Interviewer: How does a binder grip a surface that mixes greasy side chains, charged arginines and exposed backbone, each needing a different kind of partner? The target is a DUF5405 domain-containing protein from Xenorhabdus, and the binder is a nanobody.

The target sequence: MNESIILDPKDGVYITDTRFAVVTHEKHPGKRALLQVGTYDRRYSLVGWHDSDVSLVAELVNLHVSHIRHQMRSVDDYLNTVEVITRRCQAALNLLNPDTYGGIVV

The starting nanobody: EVQLVESGGGLVQPGGSLTLSCAASGFTFSSAILAWYRQAPGKKRELVAYIFSDGETNYMKSVKGRFTISRDNAKNSVYLQMNSLRAEDTAVYYCAAVSEITQRMYWGQGTLVTVSS

Designer: It has to cover the nonpolar patches without stranding polar groups. All structures and outcomes here are computed predictions about the interface, not measurements. Numbering runs sequentially along each chain, with no antibody scheme.

Interviewer: What does Leu34→Met do in the nanobody's CDR1?

Designer: Predicted binding is about the same. Neither side chain keeps steady contact with the target, and the starting design remains the current lead.

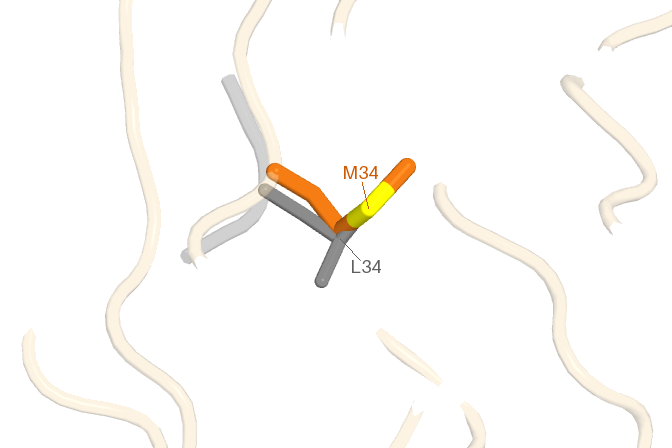
Leu34→Met, with the old side chain gray and the new one orange; target residues, blue in close-ups, are too distant to appear here. Each close-up shows one of several predicted models, with close polar atoms joined by dashes; some don't hold up in repeat predictions, and the text doesn't count them.

Interviewer: And Val98→Met in CDR3?

Designer: It is predicted to bind worse. Valine rests against the target's Ala91 and Asn94, and methionine also reaches Leu95. But although binder Gln103 gains a hydrogen bond, binder Ile33 loses its packing on target Ala91 and Ala92, and a backbone hydrogen bond to target Arg87 disappears. Methionine seems to gain contact at its neighbors' expense.

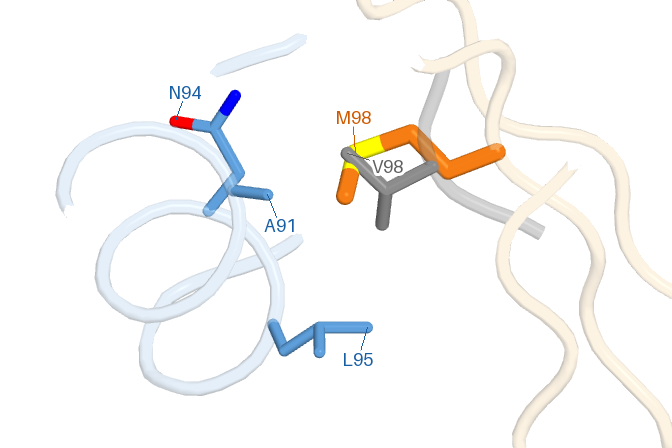
Val98→Met beside target Ala91, Asn94 and Leu95.

Interviewer: What about Ala35→Gly + Tyr50→Asp + Val98→Leu?

Designer: Predicted binding is far weaker, with no reliable pose. In the current lead, CDR2's Tyr50 covers target Val13, Tyr14 and Leu95 and hydrogen-bonds to the Tyr14 backbone. A short, charged aspartate probably suits that nonpolar patch poorly, though the other edits may contribute.

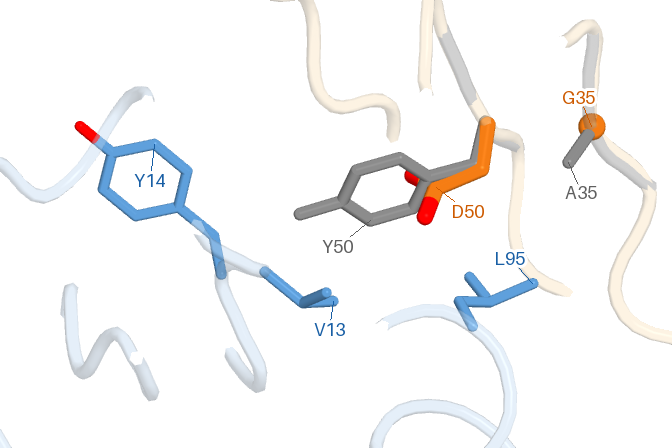
Tyr50→Asp + Ala35→Gly, laid onto the earlier pose, with target Val13, Tyr14 and Leu95.

Interviewer: How does Tyr50→Leu + Gln103→His fare?

Designer: The pair is predicted to destabilize the complex greatly, leaving its geometry uncertain. Leucine is nonpolar but cannot supply tyrosine's hydrogen bond. Histidine may not reproduce glutamine's fit against target Gln90 and Ala91, or its bond to the Ala91 backbone. Either loss could matter.

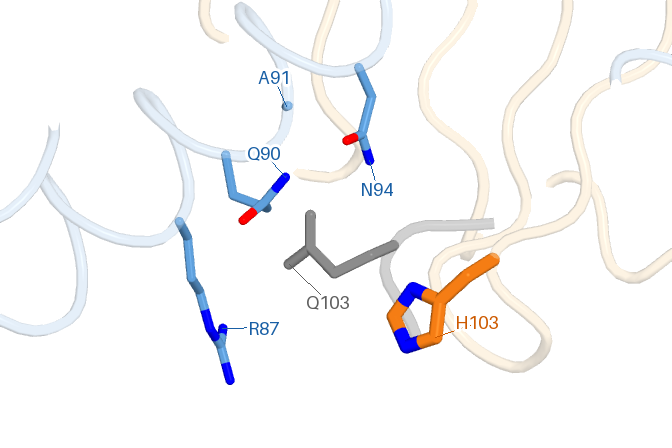
Gln103→His with target Arg87, Gln90, Ala91 and Asn94.

Interviewer: And Tyr50→Asp + Phe52→Pro + Ser99→Gly?

Designer: This variant is predicted to bind far worse and cannot be placed confidently. It removes two aromatic rings from CDR2, including the one lying against target Ile15 and Arg88. Proline and glycine could also alter the loops' shapes.

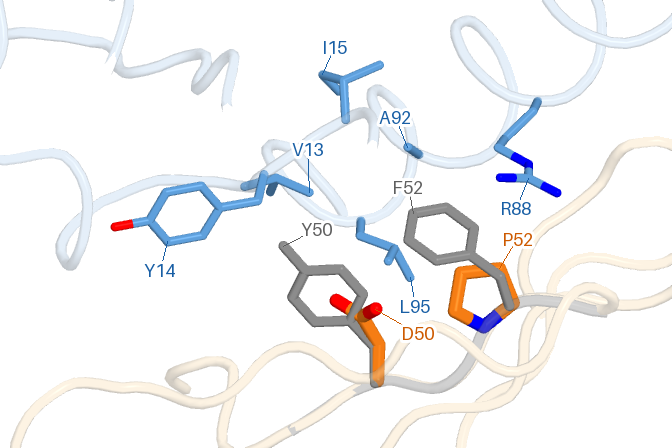
Tyr50→Asp + Phe52→Pro, laid onto the earlier pose, near target Tyr14, Ile15, Arg88 and Leu95.

Interviewer: What happens with Ile33→Glu + Tyr106→Ile?

Designer: Predicted binding is weaker, and the new contacts are uncertain. Binder Ile33 sits on the target's helix at Ala91 and Ala92, whose methyl groups offer a carboxylate no compensation for shedding water. Losing the tyrosine ring against target Ile104 may cost something too.

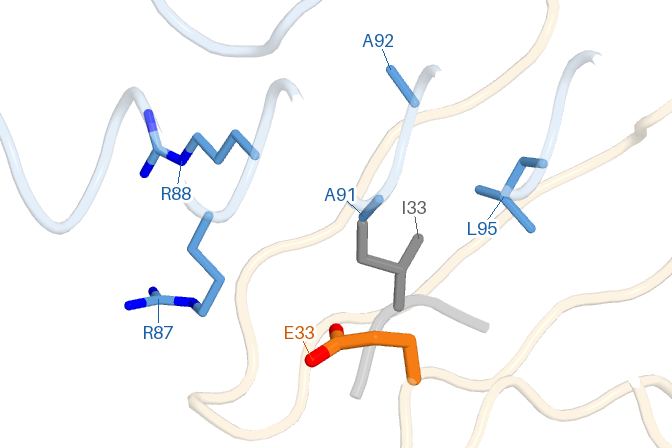
Ile33→Glu near target Arg88, Ala91, Ala92 and Leu95.

Interviewer: How about Tyr50→Arg + Asp54→Asn + Glu100→Ser?

Designer: Together they are predicted to destabilize the complex severely, and no dependable pose emerges. The tyrosine on the nonpolar patch gives way to a charge, while binder Asp54 loses the charge behind its salt bridge to target Arg88. Both are plausible causes; binder Glu100 only grazes the target beforehand.

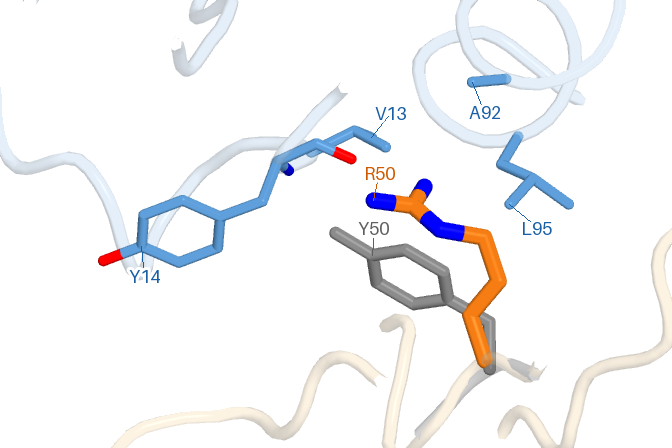
Tyr50→Arg, laid onto the earlier pose, with target Val13, Tyr14, Ala92 and Leu95.

Interviewer: Within CDR3, what does Glu100→Arg + Arg104→Thr + Tyr106→Asp do?

Designer: It is predicted to bind far worse, again without a trustworthy pose. The new arginine may be repelled by target Arg87 and Arg88, and aspartate is probably a poor substitute for a ring against target Ile104. The starting design is still the current lead.

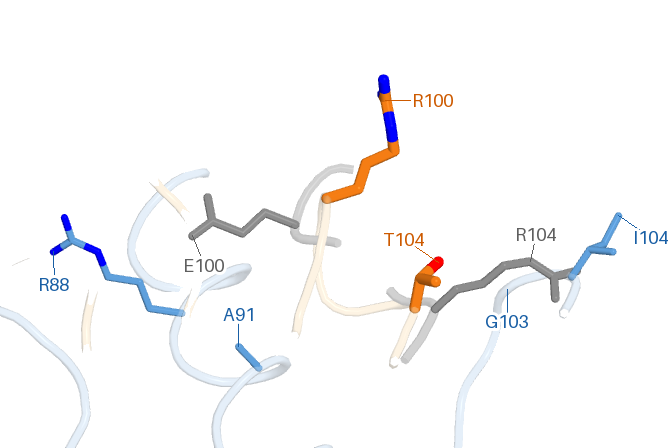
Glu100→Arg + Arg104→Thr with target Arg88, Ala91, Gly103 and Ile104.

Interviewer: And Ile33→Leu?

Designer: That edit is predicted to stabilize the complex. Leucine keeps the contacts with target Ala91 and Ala92 and adds Leu95, which the binder's framework Leu47 now touches too. The side chain is the same size but branches farther from the backbone, which apparently fits this helix better. This variant becomes the current lead.

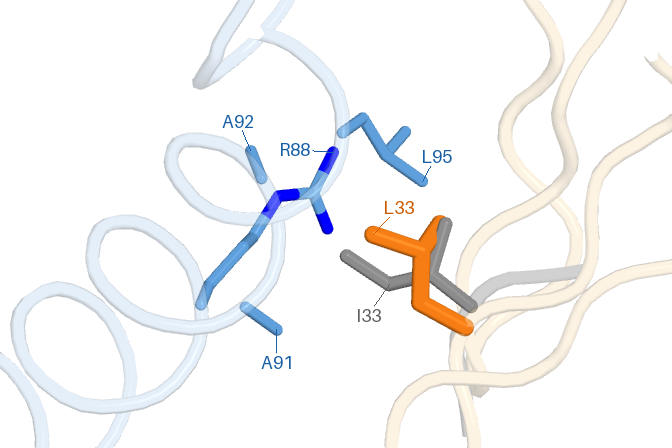
Ile33→Leu with target Arg88, Ala91, Ala92 and Leu95.

Interviewer: What does Ser53→Asp do in CDR2?

Designer: Predicted binding is essentially unchanged. Serine has no lasting contact, whereas aspartate forms a salt bridge with target Arg88. Binder Asp54 and Glu56 already pair with that arginine, so another acid may add little. The edit is not kept.

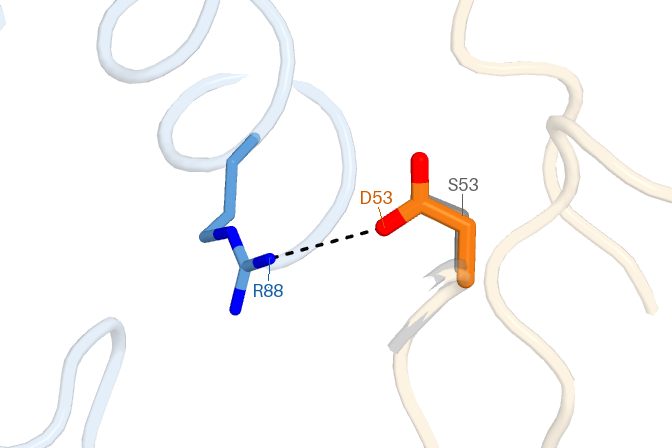
Ser53→Asp beside target Arg88.

Interviewer: And Phe52→Ile + Asp54→Glu + Asn58→Asp?

Designer: Predicted binding is much weaker, and the pose is unresolved. The variant removes the ring against target Ile15, Arg88 and Ala92, lengthens an acid paired with Arg88, and puts a charge beside target Tyr14. Lost aromatic packing is a reasonable suspect, but it is not isolated.

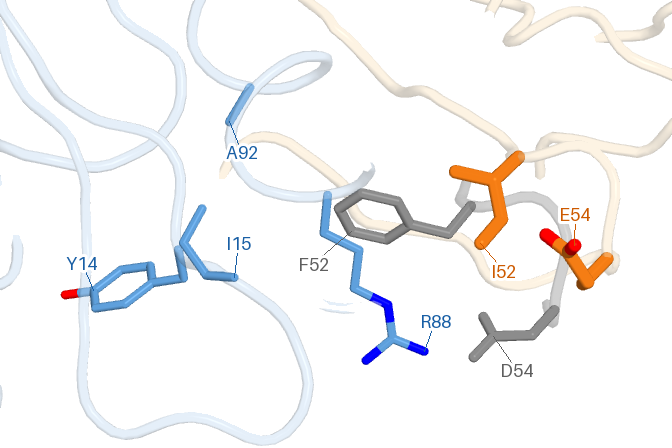
Phe52→Ile + Asp54→Glu with target Tyr14, Ile15, Arg88 and Ala92.

Interviewer: How does Asp54→Tyr + Val98→Thr compare?

Designer: It is predicted to bind worse. Tyrosine lies against target Thr16 and Arg88 and bonds to the Thr16 backbone, but binder positions 54 and 56 both lose their salt bridges to Arg88, while binder Glu100 gains one. Threonine keeps target Ala91 but lets go of Asn94. The losses seem to outweigh the gains.

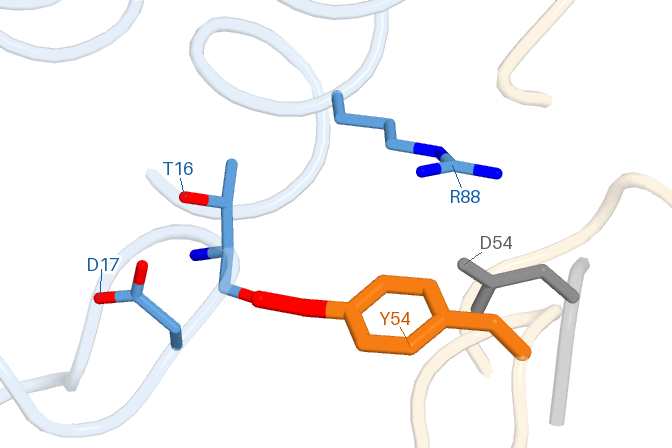
Asp54→Tyr with target Thr16, Asp17 and Arg88.

Interviewer: What about Gln103→Ser?

Designer: The edit is predicted to destabilize the complex. In the current lead, glutamine hydrogen-bonds to the target backbone at Arg87 and Ala91 and lies along Gln90 and Ala91. Serine retains only the bond from its own backbone to target Asn94, presumably because it is too short to reach the rest.

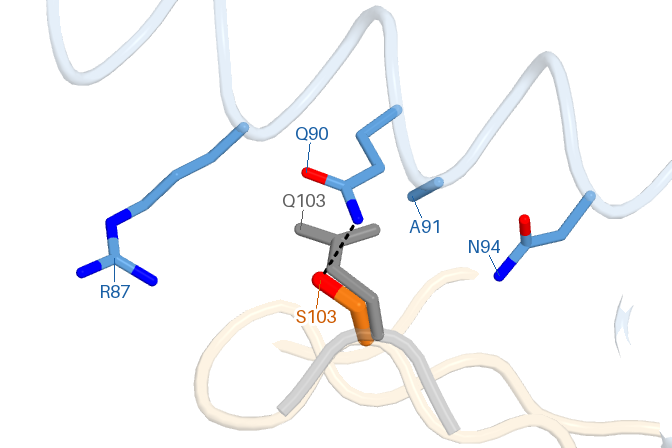
Gln103→Ser with target Arg87, Gln90, Ala91 and Asn94.

Interviewer: And Leu33→Trp?

Designer: Predicted binding is weaker. Tryptophan touches target Ala91, Ala92 and Leu95 just as leucine does, but the surroundings shift. Binder Phe52 leaves target Ile15 and Arg88, packing around Leu95 rearranges, and binder Lys64 approaches the like-charged target Lys10. The bulky ring probably pushes the interface out of register.

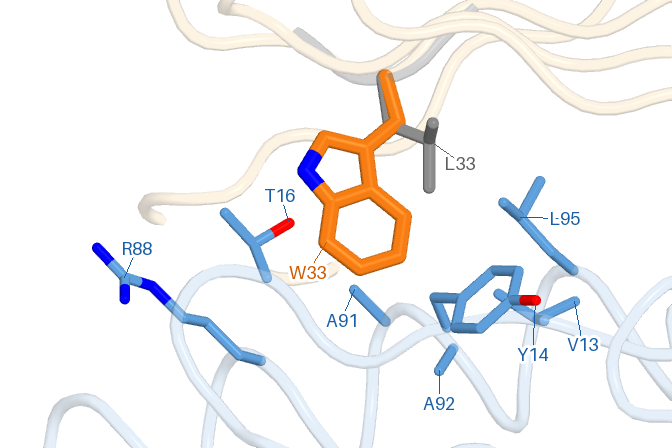
Leu33→Trp, with the old binder laid onto the new pose, near target Arg88, Ala91, Ala92 and Leu95.

Interviewer: What does Ser31→Asp do in CDR1?

Designer: It is predicted to bind about equally well. Neither residue steadily engages the target, and CDR3 trades a backbone hydrogen bond to target Arg87 for a packing contact there. The current lead still carries only Ile33→Leu.

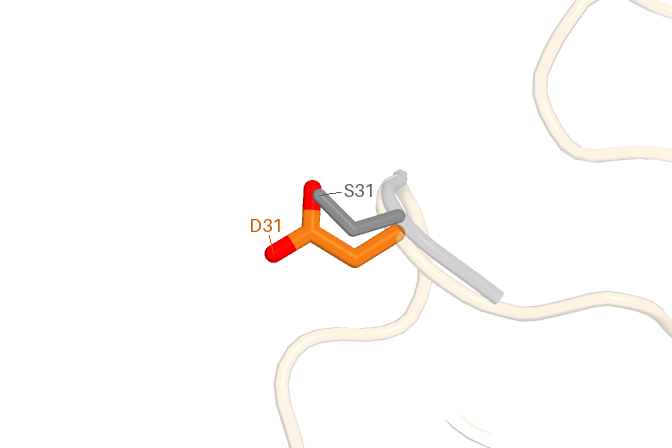
Ser31→Asp, with no target residue near enough to draw.

Interviewer: How about Ser53→Asp + Asn58→Gly?

Designer: This variant is predicted to bind better and becomes the current lead. Asp53 takes over the salt bridge to target Arg88 from binder Asp54 and Glu56. Glycine gives up asparagine's contact with target Tyr14, yet binder Phe52 gains target Val13 and Thr16 while leaving Ala92, and binder Ala35 meets target Leu95. Since Ser53→Asp alone is neutral, the glycine appears to matter, alone or in partnership, perhaps by letting CDR2 settle differently.

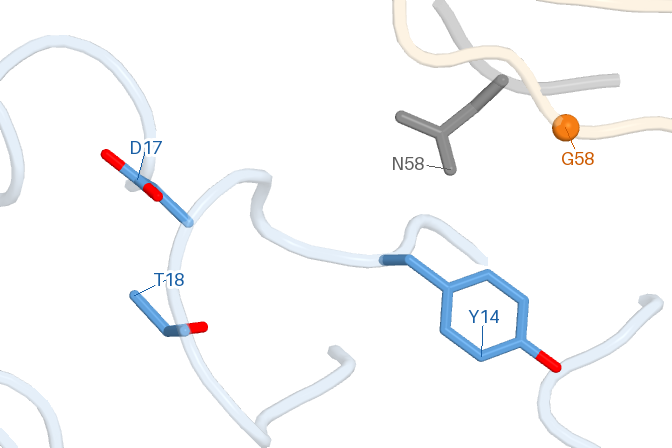
Asn58→Gly with target Tyr14, Asp17 and Thr18.

Interviewer: And Phe52→Trp + Asp54→Gly + Val98→Tyr?

Designer: Predicted binding is stronger, and all three edits join the current lead. Tryptophan keeps phenylalanine's packing on target Ile15, Thr16 and Arg88 and trades that on Val13 and Tyr14 for Ala91 and Ala92. It also hydrogen-bonds to the Tyr14 backbone, which a phenyl ring cannot do. Glycine drops aspartate's bond to target Thr16, and binder Glu56 picks one up. Tyrosine holds target Ala91 and Asn94 but loses valine's contact with Leu95. Tryptophan is an appealing explanation, though the credit cannot be divided.

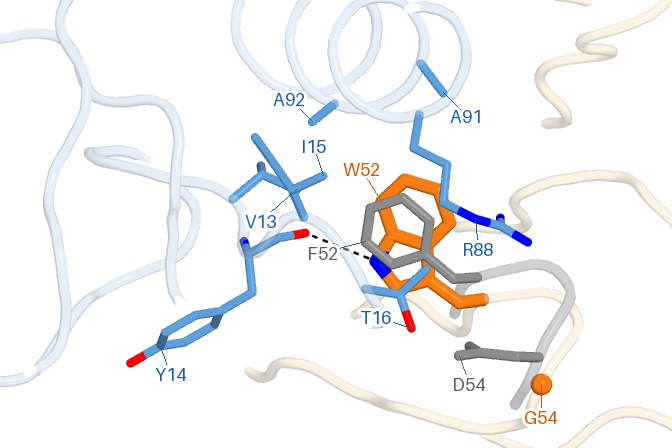
Phe52→Trp + Asp54→Gly near target Tyr14, Ile15, Thr16, Arg88, Ala91 and Ala92.

Interviewer: Which design comes out best overall?

Designer: The one carrying Ile33→Leu + Phe52→Trp + Ser53→Asp + Asp54→Gly + Asn58→Gly + Val98→Tyr. It is predicted to bind far better than the start, with a confidently modelled interface.

Its sequence: EVQLVESGGGLVQPGGSLTLSCAASGFTFSSALLAWYRQAPGKKRELVAYIWDGGETGYMKSVKGRFTISRDNAKNSVYLQMNSLRAEDTAVYYCAAYSEITQRMYWGQGTLVTVSS

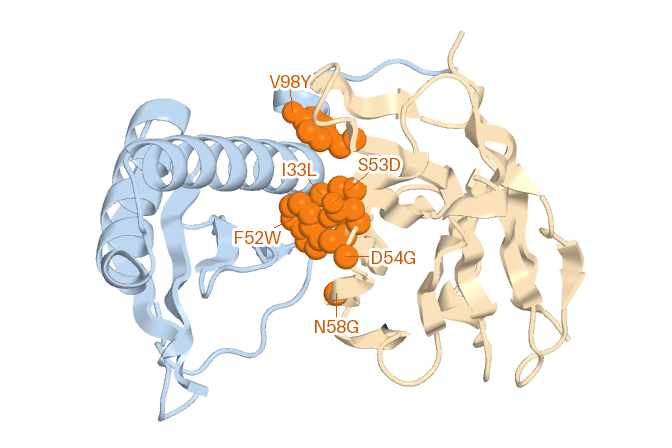
The whole final complex, target pale blue and binder pale orange, with side chains that differ from the start as orange spheres.

Interviewer: So what does this target want from a binder?

Designer: The predictions favor nonpolar cover for the target's Ala91, Ala92 and Leu95, with leucine at binder position 33 preferred over isoleucine or tryptophan. At binder positions 50 and 52 they favor aromatics that can also hydrogen-bond to the target's Tyr14 backbone. Target Arg88 has acidic partners in every lead, finally binder Asp53 and Glu100, although simply adding an acid brings no predicted gain.

In the binder's CDR3, position 103 favors glutamine's reach over serine. Position 98 follows no simple size rule, since methionine fares worse than valine while tyrosine appears in the best design. That tyrosine and the glycines at 54 and 58 are supported only in combination. Binder Met105 and Trp107, never edited, pair backbone to backbone with the target's tail at Ile104 and Val106.

The predictions argue against stripping the rings from binder positions 50 and 52, placing charges on the nonpolar patches, or facing the target's arginines with another arginine, though each of those warnings rests on variants with several edits.